# Reading a minibinder interface on NIPSNAP, side chain by side chain

The target is a bacterial NIPSNAP protein: MIIEQRTYDFHPGAIPKFFNIYEETGARELQMRILGNLVGYYMTELGPLNQTVHLWGYASLDDRAARRTALMQEDVWRGFLGQILPLLQRQESKILLPQPFSPIPGKQ

The starting design is a 64-residue minibinder: PTVREILEKYGFEEDDIEFLEFLVAFAQEKEEAKEKVKENLREFFKNGGHSEEALQMILDIIDN

Predicted structure:
């Protein structure tokens, strides 16, 4: 299993607008259903401000590629990305390897 | 020129280029999405202080 950590860096004040769009478009439900394993979704309280951090579990890099390809074909998702584009300054992604002593992510 | 060639000329980073190419493709494939994507692009370029010339070239590609 691999974990993808995605970090969105927003303009100041934009995070509430992002979450409203995320819910109102149905993009949150769609993303959770297609990617299949949301491990956690967070907003920074201290440190670099104006960021969300979200963790997704996949069986492999091939599984991630297939699921993200399916997501990118959805008109709801494509429209959602357009709406949040003006709110974002940058995006980051990194692939993490779960350690044996970590709690089992997203199997609940 | 392609969307990628325009964005490279104006100094956009690779992640932004991929994102913007994706949205332009959406606008070209789905007529009903076209005007909303164009408005999203105008707002993005304005908020990021990006070149108005680059924006107009991208919008022209969507319209043609």
């Amino acid at each position: 299993m691999i974990i993808e950590q995605r970090t969105y860096d927003f303009h100041p004040g934009a995070i509430p607008k992002f979450f409203n769009i995320y819910e109102e478009t149905g993009a949150r439900e769609l993303q959770m259903r297609i990617l299949g394993n949301l491990v956690g979704y967070y907003m920074t309280e201290l440190g670099p401000l104006n960021q969300t951090v979200h963790l997704w579990g996949y069986a492999s890099l091939d599984d991630r590629a297939a699921r993200r390809t399916a997501l990118m074909q959805e008109d709801v998702w494509r429209g959602f990305l357009g709406q949040i584009l003006p709110l974002l300054q940058r995006q980051e992604s990194k692939i993490l390897l779960p350690q044996p002593f970590s709690p089992i992510p997203g199997k609940q | 020129p392609t969307v990628r060639e325009i964005l490279e000329k104006y100094g956009f980073e690779e992640d932004d280029i991929e994102f913007l190419e994706f949205l332009v493709a959406f606008a070209q494939e789905k007529e009903e999405a076209k005007e909303k994507v164009k408005e999203n692009l105008r707002e993005f370029f304005k908020n990021g202080g990006h070149s108005e010339e680059a924006l107009q070239m991208i919008l022209d590609i969507i319209d043609n």

The site centers on a helical stretch of the target, where M72, L81, G82, L85 and P86 form a largely nonpolar surface beside the charged D75 and R78. The binder lays its second and third helices across it. All structures and outcomes here express how a predictive model sees the interface, and none comes from an experiment.

Every substitution is made in the binder, and each design is compared with the reference, meaning the best design so far.

## The nonpolar patch and its polar rim

What happens when F19N and F26D replace two rings, one resting on target L81 and L85, the other on target D75, R78 and G79? The pair is predicted to be very damaging, and the binder cannot be placed with confidence. Losing so much nonpolar surface is a likely cause, though the two effects cannot be separated.

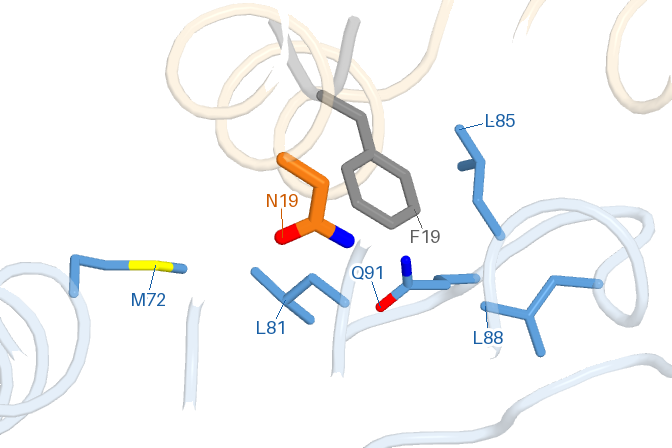
F19N is shown near target L81, L85 and L88, with the old side chain gray, the new one orange and target residues blue. Each close-up shows one of several predicted models, with close polar atoms joined by dashes; only those that persist from model to model count as bonds in the text.

Binder L20 leans on target L85, so how does L20Y fare? Computed binding goes down, and no reliable pose emerges. Tyrosine may be too bulky for this spot.

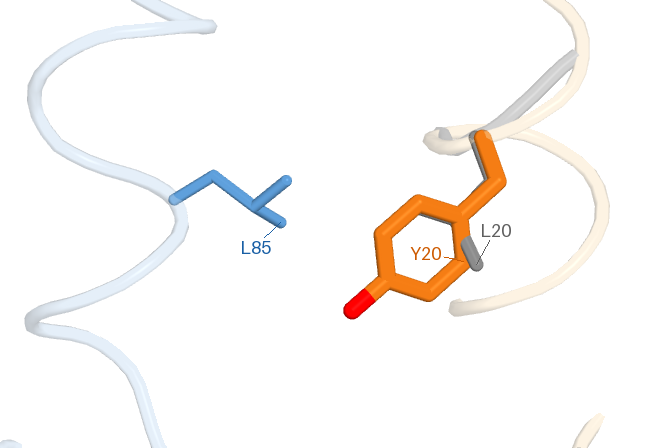
L20Y is shown beside target L85, with the variant laid onto the earlier design's pose.

What does E29Q do, given that binder E29 forms a salt bridge with target R78? The calculation strongly disfavors it and leaves the binder's position uncertain. Glutamine has nearly the shape of glutamate, which suggests that the charge is what matters.

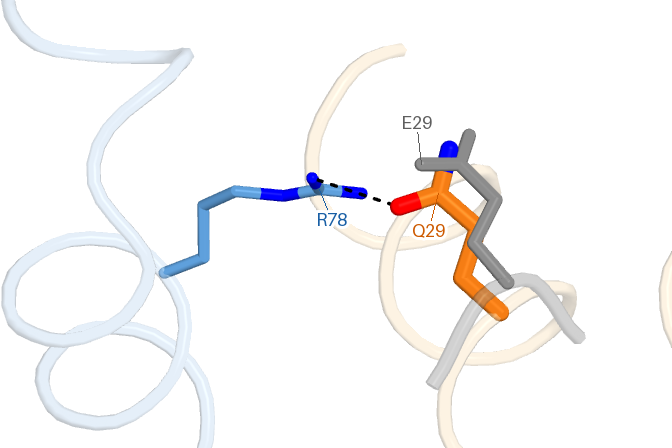
E29Q appears with target R78.

How about N47A, at a residue that hydrogen bonds to the backbone of target P86? It is predicted to be harmful, with no dependable arrangement of the complex. The likely cost is that bond, which alanine's side chain cannot make.

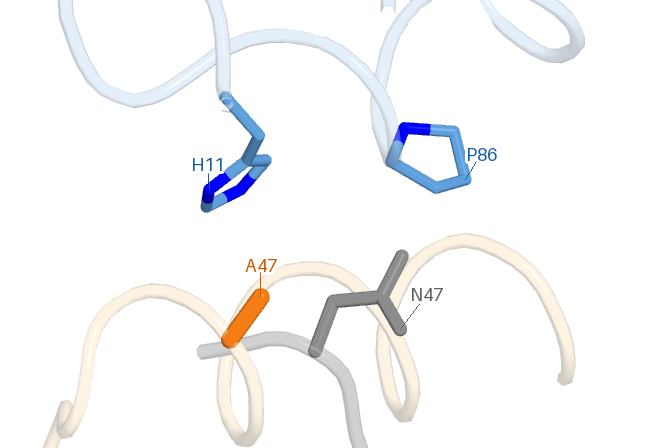
N47A is drawn near target H11 and P86.

In a binder loop, K30 pairs with target D75, so what follows from K30Q? Computed binding falls sharply, and the model settles on no clear pose. A neutral amide probably cannot replace lysine's attraction to the aspartate.

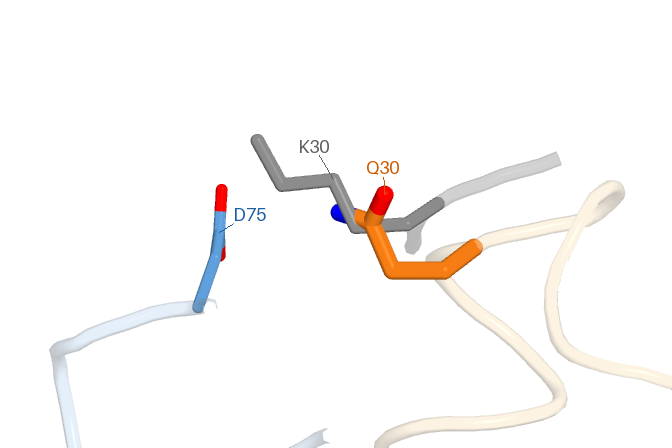
K30Q sits beside target D75.

What about L23G, where the leucine spans target L81, G82 and L85? This is predicted to be highly damaging, and the docking becomes uncertain. Glycine removes a side chain from the middle of the patch and may also loosen the binder's helix.

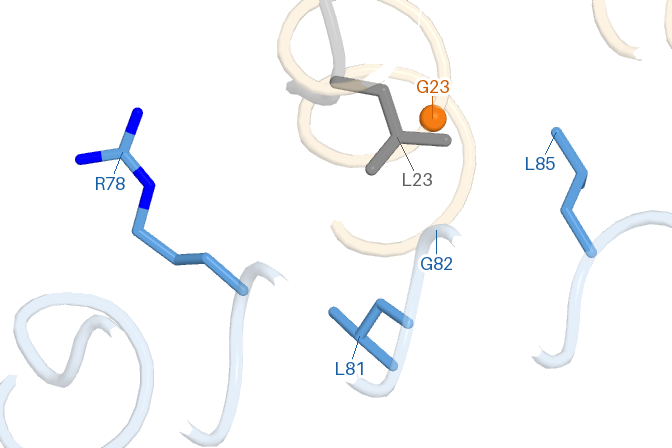
L23G is shown with target R78, L81, G82 and L85.

## The strand and the neighboring helical surface

Binder D16, early in the second helix, has no consistent partner on the target, so what does D16M bring? Computed binding rises substantially, and this design becomes the reference. The methionine lies against target R90. Binder D15 gains packing and a backbone hydrogen bond with target Q91, and binder F19 reaches target I84, while binder F26 loses touch with target D75. A flexible nonpolar chain can rest along arginine's hydrocarbon stem, plausibly extending the interface onto the target's strand.

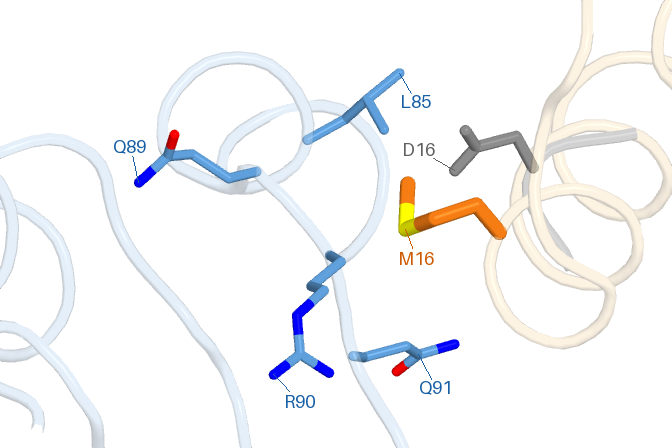
D16M is drawn with target L85, Q89, R90 and Q91.

With M16 in place, what does F44M do where the binder's third helix covers target L85 and P86? It is disfavored by the calculation. Methionine keeps both partners, and binder D15 adds a hydrogen bond to the backbone of target Q91, so the contacts do not explain the result. Perhaps the rigid ring fits more snugly.

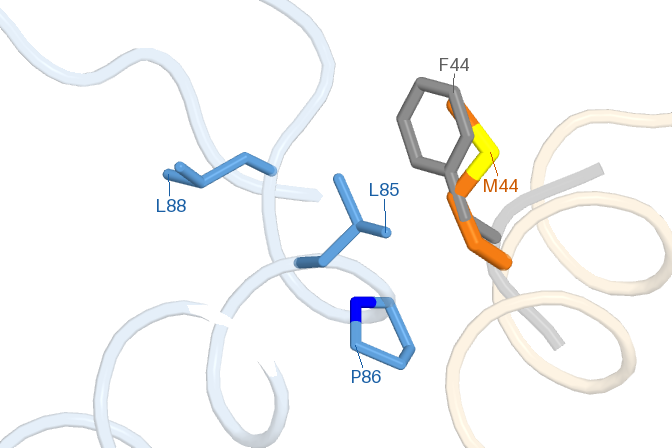
F44M appears near target L85, P86 and L88.

Binder D15 meets target Q91 and the backbone of S93, while binder F22 touches target M72, R78 and L81. What comes of combining D15S and F22L? The pair is predicted to be tolerated, without displacing the reference. Serine's contacts center on Q91, including hydrogen bonding to its backbone, and leucine retains only M72. Either the lost contacts matter little or the two effects offset each other.

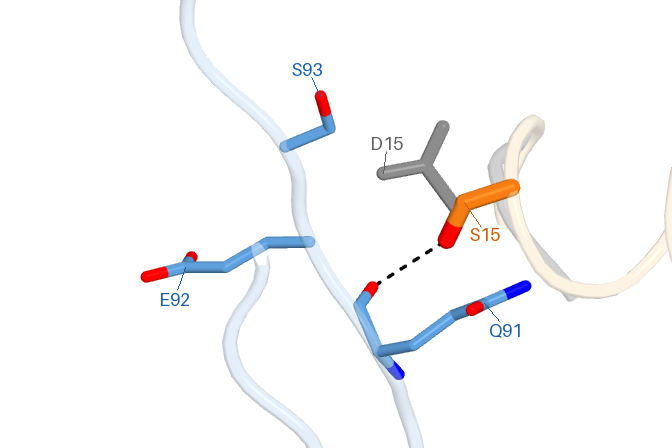
D15S is shown along target Q91, E92 and S93.

How do F26R and L41I fare, when binder F26 rests on target R78 and G79 and binder L41 only grazes target L85? Computed binding drops steeply. Isoleucine stays just as peripheral, but the new arginine loses G79 and brings its positive charge close to target R78. Repulsion is the likelier explanation, although neither substitution is tested alone.

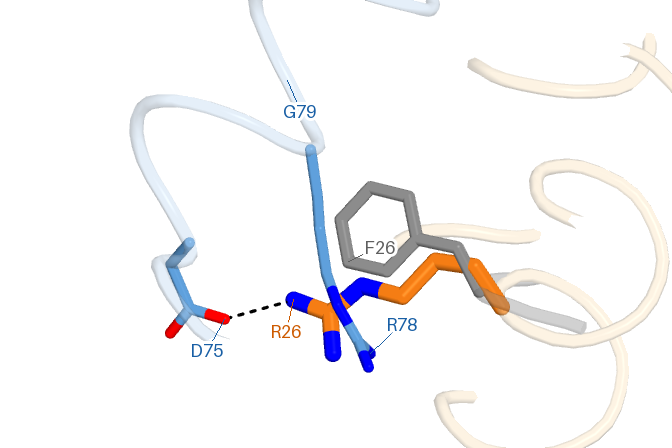
F26R is drawn with target D75, R78 and G79.

Binder N47 touches target H11 and bonds to the backbone of target P86, while binder G48 just brushes H11. What do N47I and G48H do together? They are predicted to be very harmful. Histidine packs against and hydrogen bonds with H11, and bonds to the backbone of target L88. Isoleucine contacts H11 and P86 without the hydrogen bond, and binder M16 leaves target R90. These losses may outweigh the added contacts, consistent with the cost of N47A.

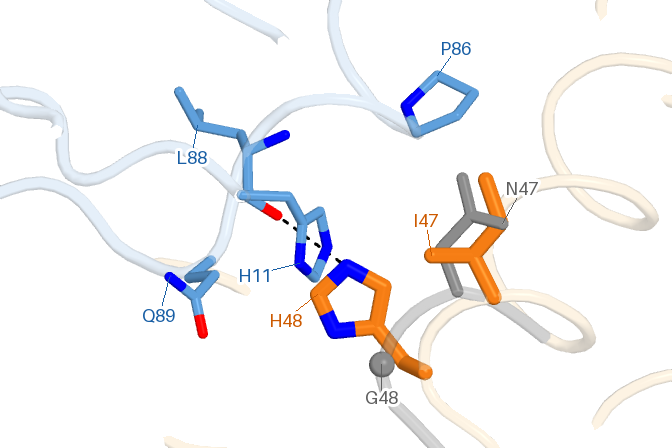
N47I and G48H appear with target H11, P86, L88 and Q89.

## The surface around target M72 and R78

What does F22Y change, by adding a hydroxyl to the ring that meets target M72, R78 and L81? Computed binding is about level, so the reference stays. Tyrosine keeps those partners and hydrogen bonds to the backbone of M72. That bond may merely repay the cost of taking the hydroxyl out of water.

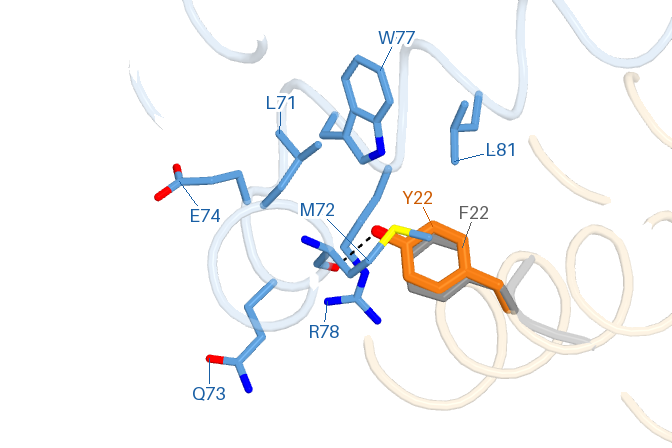
F22Y is shown among target residues including M72, W77, R78 and L81.

And F26Q, which exchanges the ring on target R78 and G79 for a neutral amide? The calculation disfavors it. Glutamine touches R78 but no longer G79. Since no charge is introduced, the ring's broad surface seems valuable in itself.

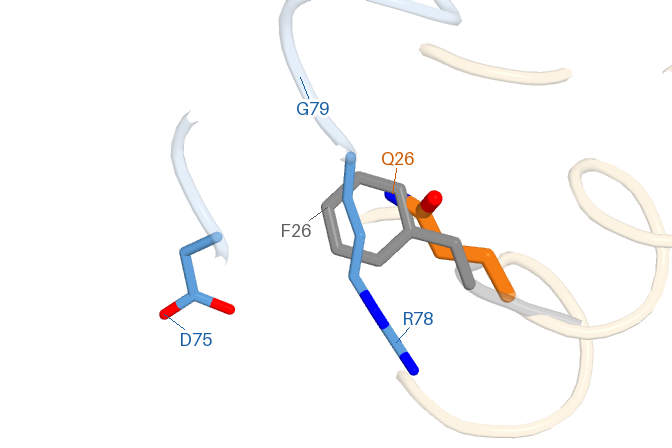
F26Q sits near target D75, R78 and G79.

What happens with L20I, at the contact with target L85, together with F22V, at the ring facing target M72, R78 and L81? The combination is predicted to be advantageous, and both join M16 in the reference. Isoleucine holds L85, valine keeps M72 and R78, and binder F26 regains target D75. Compact branched side chains may let the helix settle more comfortably, but the credit belongs to the pair.

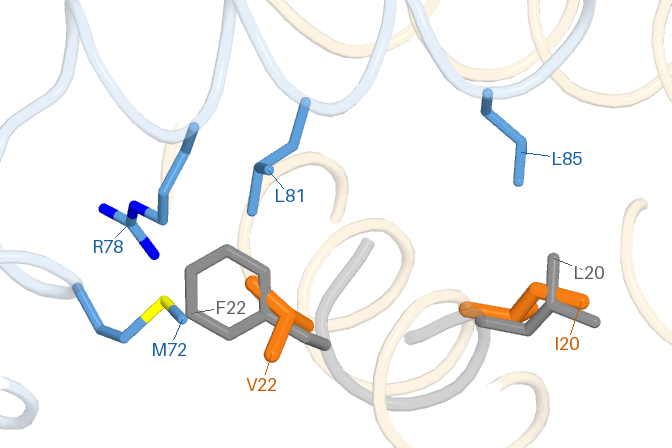
L20I and F22V are drawn with target M72, R78, L81 and L85.

## The center, around target L81 and L85

Binder F19 now contacts target L81, I84, L85, L88 and Q91, whereas binder K34 has no lasting target contact. How do F19M and K34R compare? Computed binding goes up, and both are carried into the reference. Methionine touches just L81 and L88, and the arginine finds no steady partner. Binder D15 gains a salt bridge to target R6, packing with E92 and a hydrogen bond to S93, while binder F26 loses target G79. A more pliable residue at position 19 might ease the approach to the strand, though K34R could contribute too.

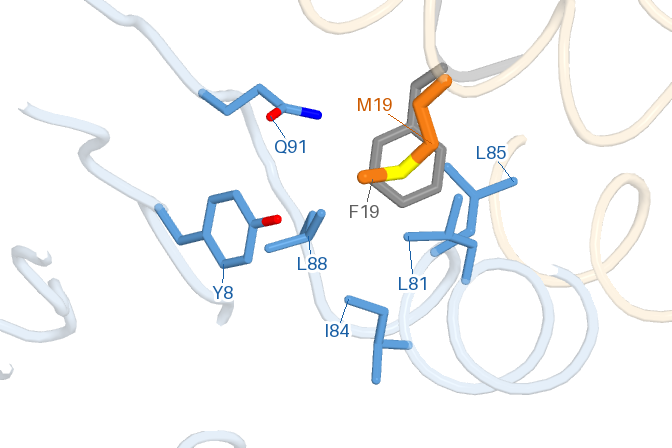
F19M appears with target Y8, L81, I84, L85, L88 and Q91.

What if M19W, at the contact with target L81 and L88, accompanies F26Q, at the contact with target D75 and R78? This design is predicted to be damaging. Tryptophan additionally reaches target Y8, I84 and Q91, while glutamine keeps only R78. Binder E18 pairs with target R68 and binder N40 bonds to the backbone of target G82, but binder D15 loses target E92 and S93, and binder K30 approaches the like-charged target R78. F26Q was already disfavored alone, so tryptophan need not be responsible.

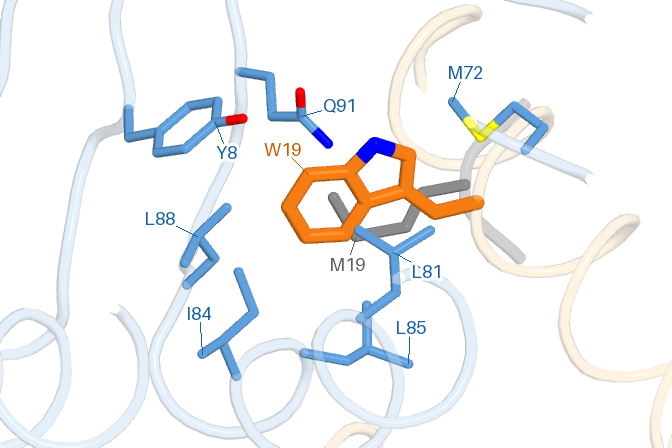
M19W is shown among target residues including Y8, L81, I84, L88 and Q91.

What follows from L23F and A25V, when binder L23 covers target L81, G82 and L85 and binder A25 scarcely reaches target R78? The calculation strongly disfavors the pair. Valine remains marginal, and phenylalanine loses L81. Binder M16 trades target L88 for Q91 and binder M19 adds target I84 and L85, while binder D15 loses its salt bridge to target R6 and a hydrogen bond to S93. The larger ring may be nudging the helix out of position.

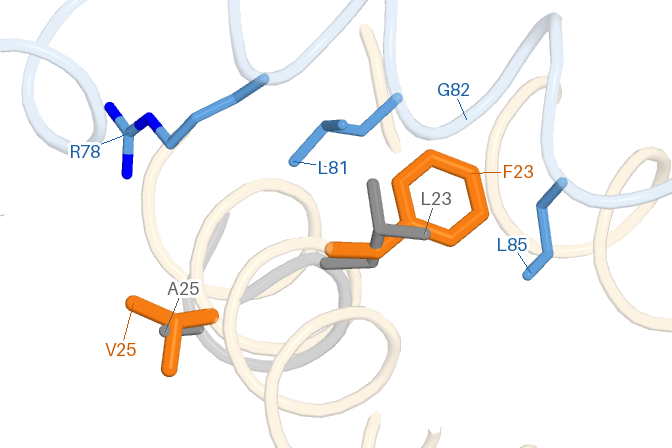
L23F and A25V are drawn near target R78, L81, G82 and L85.

How about M19H, facing target L81 and L88, with A25E at the fringe of target R78? Together they are predicted to be harmless, and the reference is unchanged. Histidine lies against target L81, I84 and L85 and hydrogen bonds to Q91 and the L81 backbone. Glutamate hardly engages R78, and binder V22 picks up L81. Finding partners for histidine's polar atoms may be what makes it acceptable in nonpolar surroundings.

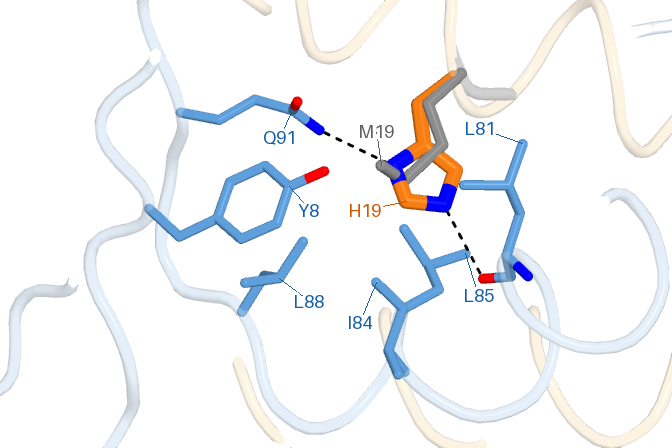
M19H appears with target Y8, L81, I84, L85, L88 and Q91.

What do L23G and E29K do, at the leucine on target L81, G82 and L85 and the glutamate paired with target R78? Computed binding goes far down. Neither new residue holds a steady target contact. Binder M19 gains target I84 and L85, and binder N40 bonds to the backbone of target G82, but binder D15 loses interactions with target R6, E92 and S93. Both substitutions probably contribute, given the earlier results for L23G and E29Q.

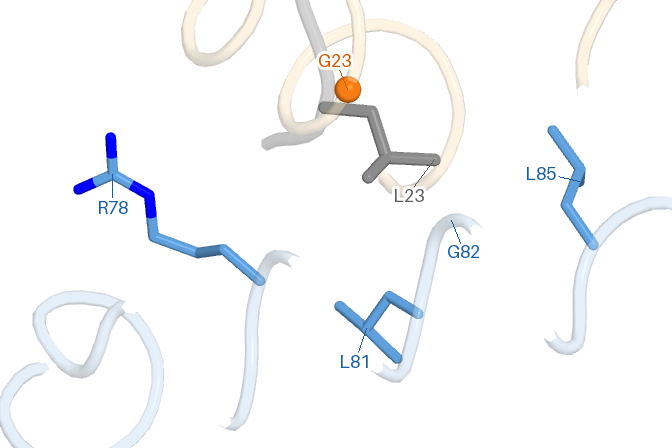
L23G is drawn facing target R78, L81, G82 and L85.

## What this target wants from a binder

The best design overall carries D16M, F19M, L20I, F22V and K34R. Its modelled interface is confident, and its computed binding is far above that of the start.

Its sequence is: PTVREILEKYGFEEDMIEMIEVLVAFAQEKEEAREKVKENLREFFKNGGHSEEALQMILDIIDN

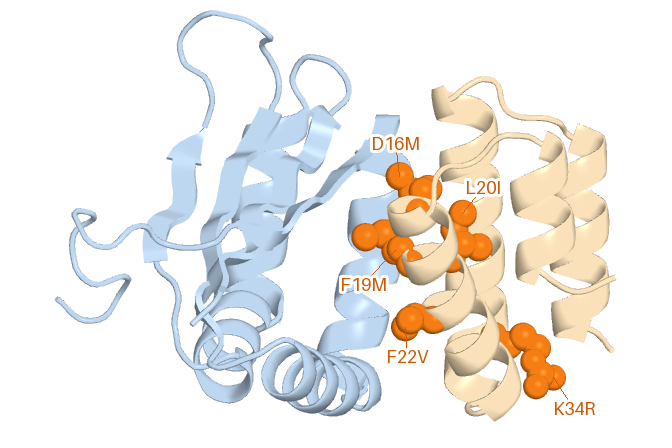
The whole complex is shown with the target pale blue, the binder pale orange and side chains that differ from the start as orange spheres.

The predictions favor a center of medium-sized nonpolar side chains: binder L23 over target L81, G82 and L85, with I20 and M19 alongside. Binder M16, resting on target L88 and R90, extends that surface and is the one substitution predicted to help on its own. On the flanks, phenylalanine is preferred at binder position 26, against target D75 and R78, and at 44, against target L85 and P86.

Around the rim, the calculation favors matched polar partners: an acid at binder position 29 for target R78, a base at 30 for target D75, and asparagine at 47 for the backbone of target P86. Binder D15 also engages target R6 and S93, though serine was tolerated there in an earlier pairing. Binder positions 19 and 22 allow some variety.

The predictions argue against neutralizing the salt bridges at 29 and 30, putting polar or charged residues at 26, placing tyrosine at 20, and removing or probably enlarging the leucine at 23. Extra contacts alone are a poor guide, since several designs gain them while computed binding stays level or falls.